# Mutating a nanobody against an actinomycete polyketide cyclase/dehydrase

Target, a polyketide cyclase/dehydrase and lipid transport protein from Actinomycetes (possibly one domain of it): MRSRHVSQVIHRDPGAVYDLAADVDNLPRWAAGLAKGELLREGDDLVVESPMGRVTLRFTERNPYLILDHDVTLPSGVVVHNPMRVLPHPEGAEVVFTIRQFEMTDAEFDRDIEAVAADLRRLQELAEASWPEESLPEQTLPEQTLPESAEQGPRETLPEQTAPQQSRPESRPPEN

Starting nanobody: EVQLVESGGGLVQAGGSLRLSCVASGITISGGGKAWYRQPPGNERDWVATIYGSGPGYADSVKGRFTVSRDNAKNTLYLQMNSLEPEDTATYYCWDYPYDIWGQGTLVTVSS

Backbone model:
Amino acid sequence: MRSRHVSQVIHRDPGAVYDLAADVDNLPRWAAGLAKGELLREGDDLVVESPMGRVTLRFTERNPYLILDHDVTLPSGVVVHNPMRVLPHPEGAEVVFTIRQFEMTDAEFDRDIEAVAADLRRLQELAEASWPEESLPEQTLPEQTLPESAEQGPRETLPEQTAPQQSRPESRPPEN
Amino acid sequence: EVQLVESGGGLVQAGGSLRLSCVASGITISGGGKAWYRQPPGNERDWVATIYGSGPGYADSVKGRFTVSRDNAKNTLYLQMNSLEPEDTATYYCWDYPYDIWGQGTLVTVSS
């Protein structure tokens, strides 16, 4: 079973990127291959409507190493482990996601790599558009410096990555 | 050039059976994940069944009545639907992972 590591440089500090990606309510905003609709929390598990059906996600607990490894349990009961983490980078942060060629041809694997790269670009756009207020709900500094806030994020410039993939499966049969 | 074409829909009495087919071209049915979805009239699309690797998975509403399978020699995905009920009335679609493509759909109408 071959692996491929996909990375995306994000021009924002690694802790902010981690906080954004670790907030599971953000999954539908960037992770199209994983979350297409409503998320339900059941204890430590997150139940999600995905393109492949109803799946269970389990993330590694919040940690200081910025690790976002998670397991996806498919409707068949098959468990897929996705290594993921945020690294420091001279330009800010770098997210790395590991894809494994499970039951796929080489051409299908290349297609899956492209889909993950697109998800990571959506994460980049989301993170670079976010303003400090969104990522710092509690103000711990006595006087917040708006000048710092002013440099954080250009606005989210991306119109949604295409049509909302919420809900299922619109092949867009009407739209094709 | 990659296409999925569903067939086998039609009108059937409650309690009856149908087998839907999804013929793939430009990709192989044996690799990746394949799924059946359905869209009841006036409603959103619902996931029905997925086959990925050797293991199938089913929505609770169809377990025990529907079976997904593949015939690699014919490059075809099947959905065998038994004990059909009026609430199974929908347009049925097949879908491919990771290409993220859909067929045109085939209509199943279950009369009481």
């Amino acid at each position: 079973m071959r692996s491929r590591h996909v990375s995306q440089v994000i021009h924002r500090d690694p802790g902010a990127v981690y906080d954004l990606a670790a907030d599971v309510d953000n999954l539908p905003r960037w992770a199209a291959g994983l979350a297409k609709g409503e998320l339900l929390r059941e204890g430590d598990d997150l139940v999600v409507e995905s393109p492949m059906g109803r799946v269970t996600l389990r993330f590694t607990e919040r940690n200081p190493y910025l690790i976002l490894d998670h397991d996806v349990t498919l409707p068949s009961g098959v468990v897929v482990h996705n290594p993921m983490r945020v690294l420091p980078h001279p330009e800010g942060a770098e997210v790395v996601f590991t894809i494994r060629q499970f039951e796929m041809t080489d051409a299908e694997f290349d297609r899956d790599i492209e889909a993950v790269a697109a998800d990571l670009r959506r994460l980049q756009e989301l993170a670079e558009a976010s303003w400090p207020e969104e990522s710092l709900p509690e103000q711990t500094l006595p006087e917040q410096t708006l000048p710092e806030s002013a440099e954080q994020g250009p606005r989210e410039t991306l119109p949604e990555q295409t049509a909302p993939q919420q809900s299922r499966p619109e092949s867009r049969p009407p739209e094709n | 050039e990659v296409q999925l074409v569903e067939s086998g829909g039609g009108l059937v009495q409650a309690g009856g059976s149908l087998r839907l087919s999804c013929v793939a071209s430009g990709i192989t049915i044996s690799g990746g994940g394949k799924a059946w979805y359905r869209q009841p009239p006036g409603n959103e699309r619902d996931w029905v069944a997925t086959i990925y690797g050797s293991g199938p998975g089913y929505a609770d509403s169809v377990k025990g009545r529907f079976t997904v399978s593949r015939d690699n020699a014919k490059n075809t995905l099947y959905l065998q639907m038994n004990s059909l009920e009026p609430e199974d009335t929908a347009t049925y679609y097949c879908w491919d992972y990771p290409y993220d493509i859909w067929g045109q759909g085939t209509l199943v109408t279950v009369s009481s």

The site comprised target loops at Ser50–Gly53, Pro75–Ser76 and Phe102–Thr105, strand residues Leu74 and Val78, and a helical face carrying Ala107, Glu108, Arg111 and Asp112. All structures and binding effects here were computed, and none was tested experimentally. Residues belong to the nanobody unless marked as the target's, and numbering is sequential rather than Kabat or IMGT.

## CDR3 and the target helix

The first mutant was Tyr99Trp. Tyr99 had rested against target Arg111 and hydrogen-bonded to it through the backbone. The mutant was flagged as probably tighter than the start and became the best design so far. The pose shifted and the hydrogen bond disappeared, but Trp99 covered target Ala107, Glu108 and Arg111. The broader ring likely suited the methyl and methylene groups along this helix.

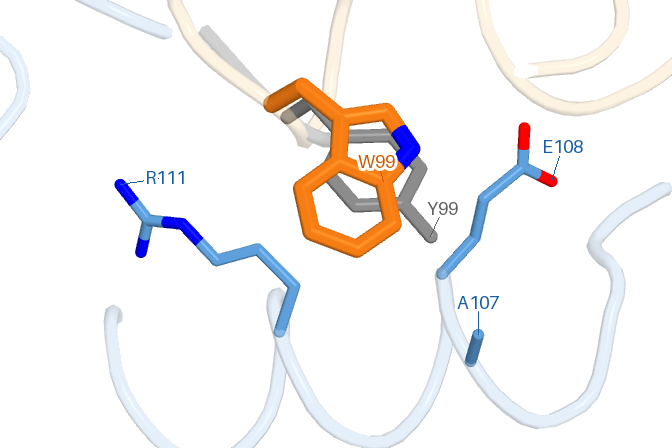
Tyr99Trp beside target Ala107, Glu108 and Arg111, with the old side chain gray, the new one orange and target residues blue. Each close-up shows one of several predicted models, with close polar atoms joined by dashes; the text counts only contacts that most of the models share.

Next came Thr28Ser + Tyr97Phe + Asp100Glu. Thr28 had grazed target Thr105 and Glu108, and Asp100 target Arg111 and Arg168. Tyr97 had contacted target Met52 and Met104 and hydrogen-bonded to target Asp112. The combination rendered the binder less potent in the prediction and was dropped. In a shifted pose, Phe97 kept only target Met52, while Ser28 skimmed target Glu108 and Glu100 target Thr162. No single loss could be blamed.

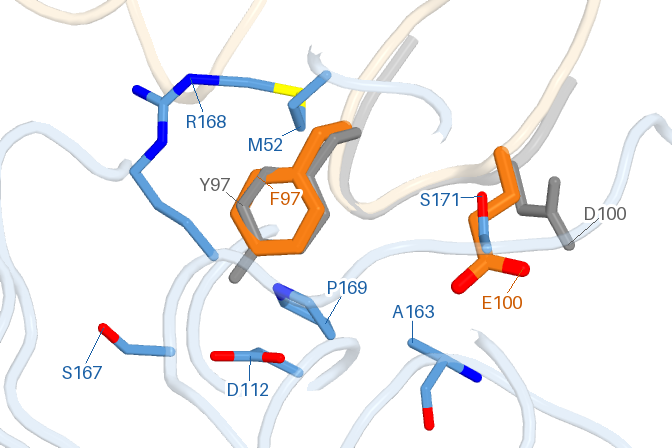
Tyr97Phe and Asp100Glu with target residues including Met52, Asp112 and Arg168.

## The edges of CDR1 and CDR2

Pro56Tyr replaced a CDR2 proline that had only brushed target Ser76. It was modeled as affinity-reducing and set aside. Tyr56 made only glancing contact with target Pro75 and Ser76, the pose moved, and Tyr52 lost its packing on target Glu103. The proline may have helped hold the loop in shape.

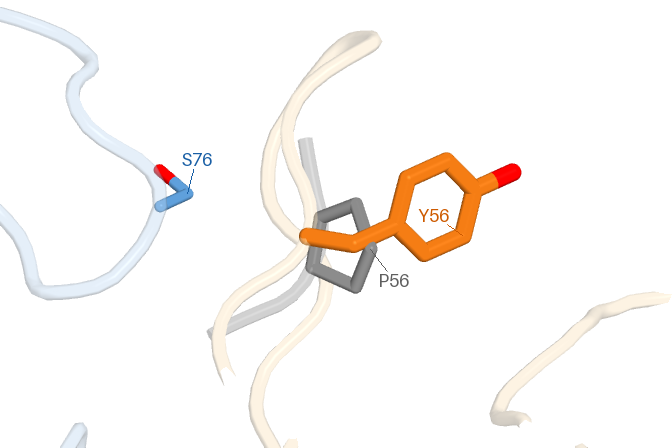
Pro56Tyr near target Ser76.

In Ser30Thr + Gly55Ala + Tyr97Phe, Ser30 had had no steady contact, Gly55 had skimmed target Ser76, and Tyr97 had bridged target Met52, Met104 and Asp112. This mutant was predicted to bind more tightly than the best design so far, and all three mutations were carried forward. Thr30 grazed target Thr105, Ala55 grazed target Ser76 and Val78, and Phe97 again kept only target Met52. As the pose shifted, Lys34 gained a salt bridge to target Glu108 and Tyr37 settled against target Pro51. That reseating may explain the gain, though no mutation earned individual credit.

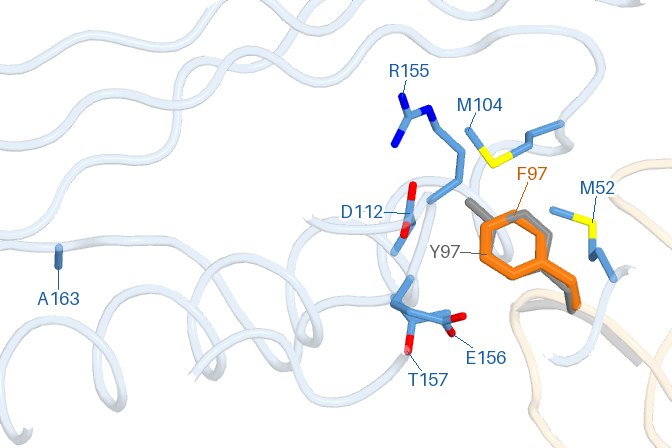
Tyr97Phe with target residues including Met52, Met104 and Asp112.

Thr28Tyr + Gly31Leu + Gly57Pro changed three lightly engaged positions. Thr28 had sat by target Thr105 and Glu108, Gly31 by target Glu103–Thr105 and Glu108, and Gly57 by target Pro75 and Ser76. The set left the binder far less potent by prediction and was discarded. No reliable pose emerged, so crowding or backbone strain could only be guessed at.

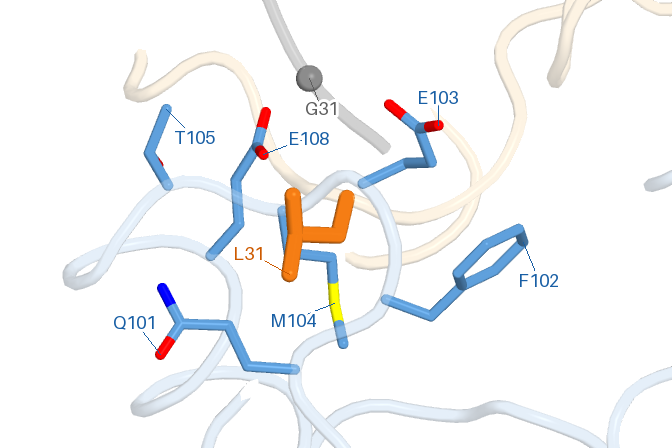
Gly31Leu overlaid on the earlier pose, beside target Gln101–Thr105 and Glu108.

Thr28Ile + Thr30Leu + Gly57Asn replaced two threonines that had brushed target Thr105 and the glycine next to target Pro75 and Ser76. The computed affinity fell sharply, and the mutant was dropped. Its placement was too uncertain to read contacts from. Greasier side chains may have suited the polar rim poorly, but Asn57 could equally have been responsible.

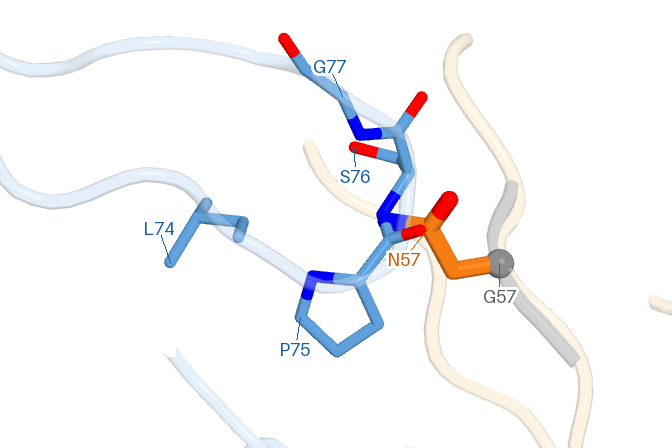
Gly57Asn overlaid on the earlier pose, beside target Leu74–Gly77.

## The aromatics around target Met52

Trp95Phe shrank a CDR3 ring that had lain against target Pro51 and Met52. It was flagged as probably looser, so Trp95 stayed. Phe95 touched the same pair, but Trp47 lost its hydrogen bond to the target Met52 backbone and Tyr52 lost its packing on that residue. The larger indole seemingly supported the whole cluster around the methionine.

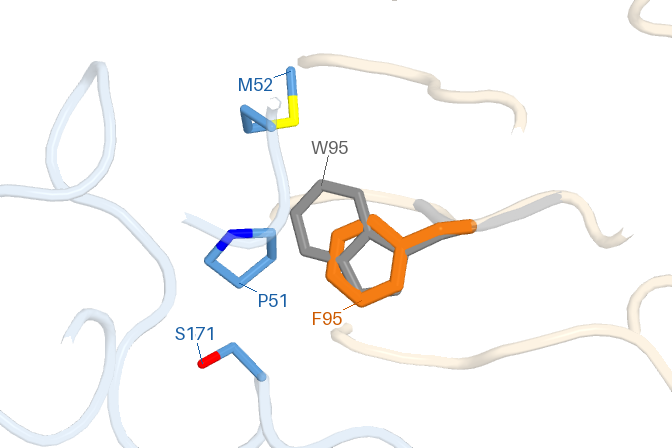
Trp95Phe with target Pro51 and Met52, the old binder overlaid on the new pose.

Tyr52His + Gly57Ser + Trp95Tyr changed Trp95 again, along with Gly57 at the target Pro75–Ser76 loop. Tyr52 had contacted target Met52, Leu74, Phe102 and Glu103 and hydrogen-bonded to the target Phe102 backbone. These mutations lowered the predicted potency and were not kept. His52 retained only packing on target Leu74 and Phe102, and Trp47 lost its hold on target Met52, although Tyr95 kept the contacts Trp95 had made. Ser57 now pressed against the loop, and Gly53, Phe97 and Asp100 gained contacts with target Glu103, Met104 and Lys36 respectively. Those gains apparently could not offset the thinner aromatic cluster.

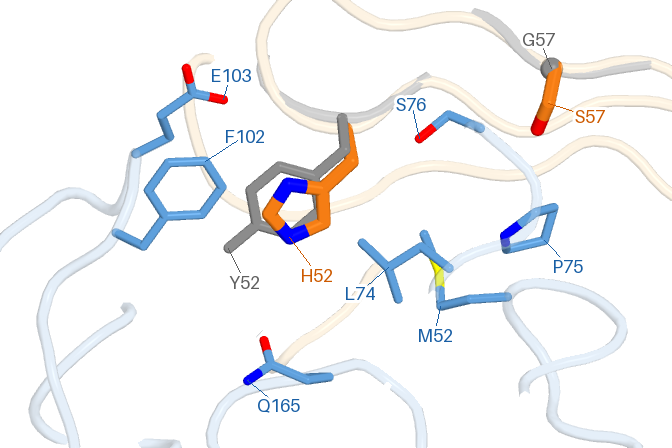
Tyr52His and Gly57Ser near target Met52, Leu74–Ser76, Phe102 and Glu103, the old binder overlaid on the new pose.

Thr28Ser + Phe97Tyr + Trp99Tyr trimmed the threonine near target Thr105 and Glu108 and reverted two rings: Phe97, on target Met52, and Trp99, on target Ala107 and Arg111. In the modeled complex this reduced affinity, and it went no further. Tyr97 regained target Met104 and the hydrogen bond to target Asp112, Tyr99 regained its backbone bond to target Arg111, and Ser28 skimmed only target Glu108. However, Tyr37 lost its bond to target Ser50 and its packing on target Pro51. The restored bonds may have been worth less than that framework contact and the tryptophan's coverage.

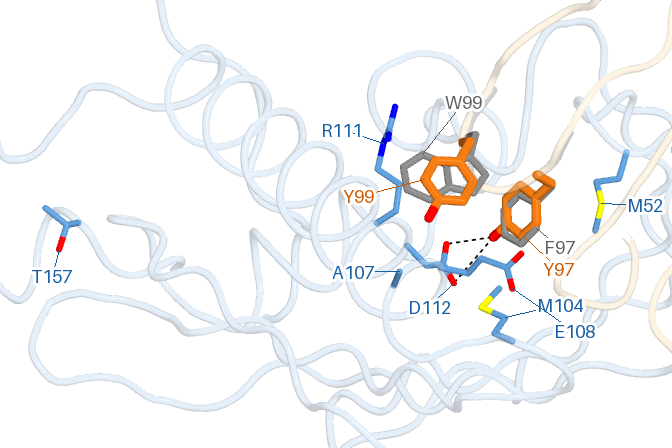
Phe97Tyr and Trp99Tyr with target Met52, Met104, Ala107, Glu108, Arg111 and Asp112.

## The CDR loops along the target's rim

Gly31Gln added a side chain where glycine had lightly touched target Glu103–Thr105 and Glu108. It was flagged as probably much looser and rejected. No trustworthy pose was found. Since this was the only mutation, position 31 likely needed glycine's small size or backbone freedom.

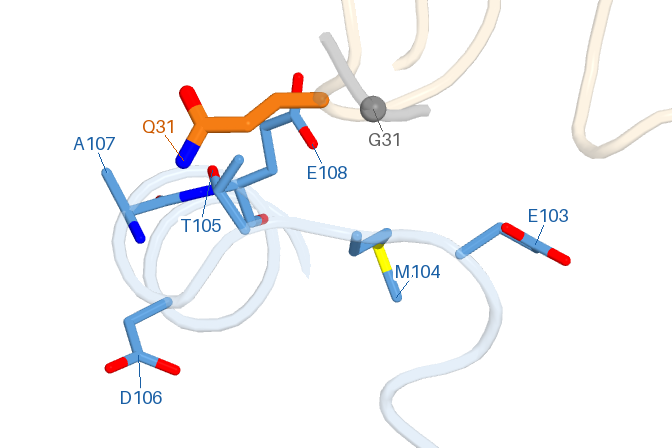
Gly31Gln overlaid on the earlier pose, beside target Glu103–Glu108.

Tyr52Val + Gly57Phe + Pro98Ser altered the ring spanning target Met52, Leu74, Phe102 and Glu103, the glycine by target Pro75 and Ser76, and the proline seated on target Glu108, Arg111 and Asp112. The binder became far less potent in the prediction, and the set was dropped. The complex could not be placed with confidence. Shrinking two packing residues while adding bulk at a third position offered several possible causes.

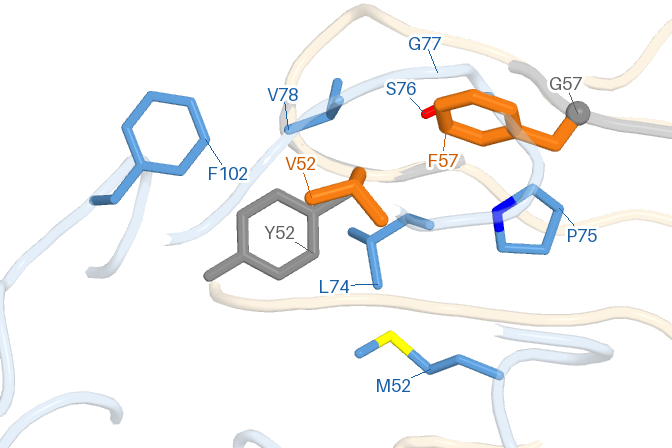
Tyr52Val and Gly57Phe overlaid on the earlier pose, near target Met52, Leu74–Val78 and Phe102.

In Pro56Gln + Gly57Thr + Phe97Tyr, the two CDR2 residues had lightly touched the target Pro75–Ser76 loop, and Phe97 had rested on target Met52. The change was computed to be affinity-reducing and was not retained. Gln56 made no steady contact, but Thr57 packed against the loop, and Tyr97 added target Met104 and a hydrogen bond to target Asp112. The contacts did not explain the decline, though losing Pro56 may again have mattered.

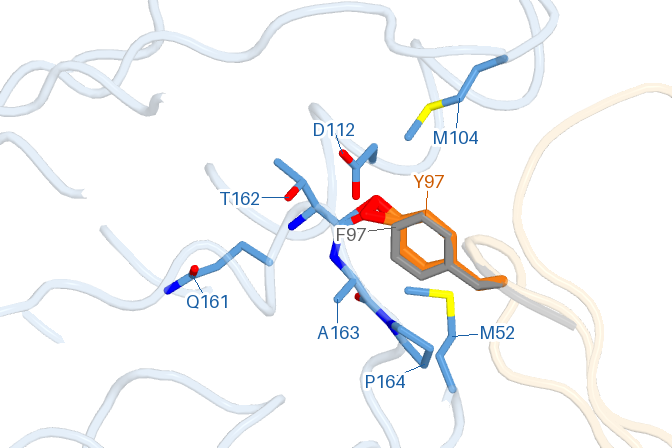
Phe97Tyr with target Met52, Met104 and Asp112, the old binder overlaid on the new pose.

Gly31Arg put a positive charge where glycine had skirted target Glu103–Thr105 and Glu108. It came out as probably far looser and was discarded. Arg31 did lie against target Glu103, Met104 and Thr105, but formed no salt bridge. Together with the glutamine and leucine mutants, this suggested that bulk or lost flexibility here outweighed any charge attraction.

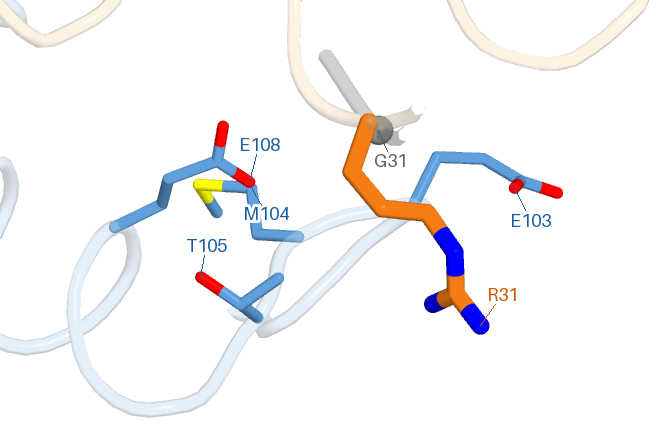
Gly31Arg beside target Glu103, Met104, Thr105 and Glu108.

Thr28Tyr, now alone, enlarged a residue that had just reached target Thr105 and Glu108. It rendered the binder much less potent by prediction, so Thr28 stayed. There was no dependable pose to inspect. The ring may have disturbed CDR1, and this mutation could by itself have accounted for the result of the earlier triple containing it.

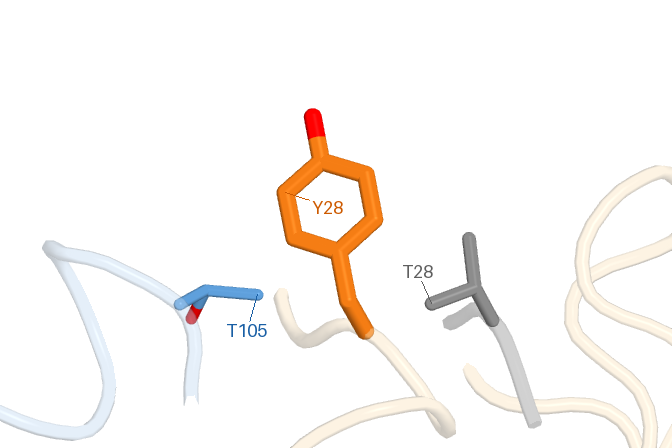
Thr28Tyr near target Thr105.

Gly32Asp + Pro56Leu + Pro98Trp replaced Gly32, whose backbone had hydrogen-bonded to target Glu103 and Glu108, plus the prolines by target Ser76 and on the target helix. Modeled affinity dropped steeply, and the mutant was rejected. No credible pose resulted. Asp32 could have been repelled by the two glutamates, but either proline replacement might also have contributed.

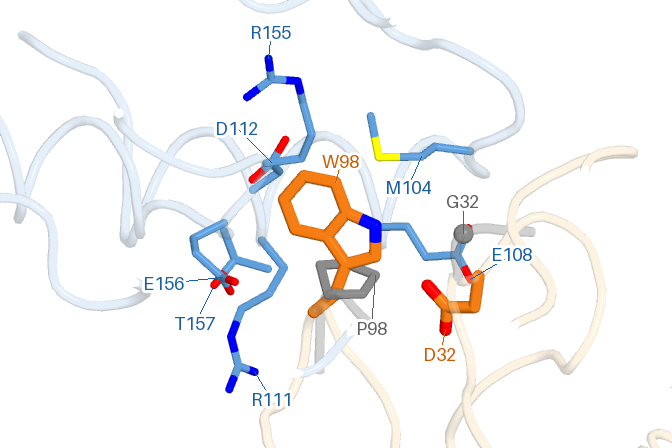
Pro98Trp and Gly32Asp overlaid on the earlier pose, near target Met104, Glu108, Arg111 and Asp112.

## The whole interface

The best design overall was Ser30Thr + Gly55Ala + Tyr97Phe + Tyr99Trp. It was predicted to bind far better than the start, with moderate confidence in the interface.

Final sequence: EVQLVESGGGLVQAGGSLRLSCVASGITITGGGKAWYRQPPGNERDWVATIYGSAPGYADSVKGRFTVSRDNAKNTLYLQMNSLEPEDTATYYCWDFPWDIWGQGTLVTVSS

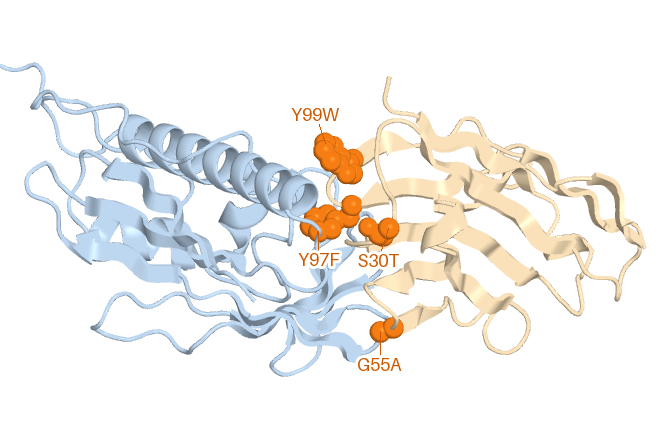
The final complex, with the target pale blue, the binder pale orange and side chains that differ from the start as orange spheres.

The predictions favored an aromatic cluster around target Pro51 and Met52, built from Tyr37, Trp47, Tyr52, Trp95 and Phe97, with Tyr37, Trp47 and Thr50 hydrogen-bonding to that loop's backbone. On the target helix they favored Trp99 over tyrosine, alongside compact Pro98 and the positive Lys34 paired with target Glu108. Phenylalanine at 97, like Thr30 and Ala55, was supported only in combination.

Along the target's Glu103–Glu108 stretch, the models favored a slim CDR1 that kept Thr28, Gly31 and the backbone bonds of Gly32. In CDR2, every mutant that replaced Pro56 or Gly57 fared worse, although Gly57 was never changed alone. The clearest things to avoid, by these predictions, were a large ring at 28, long side chains at 31 and a smaller ring at 95.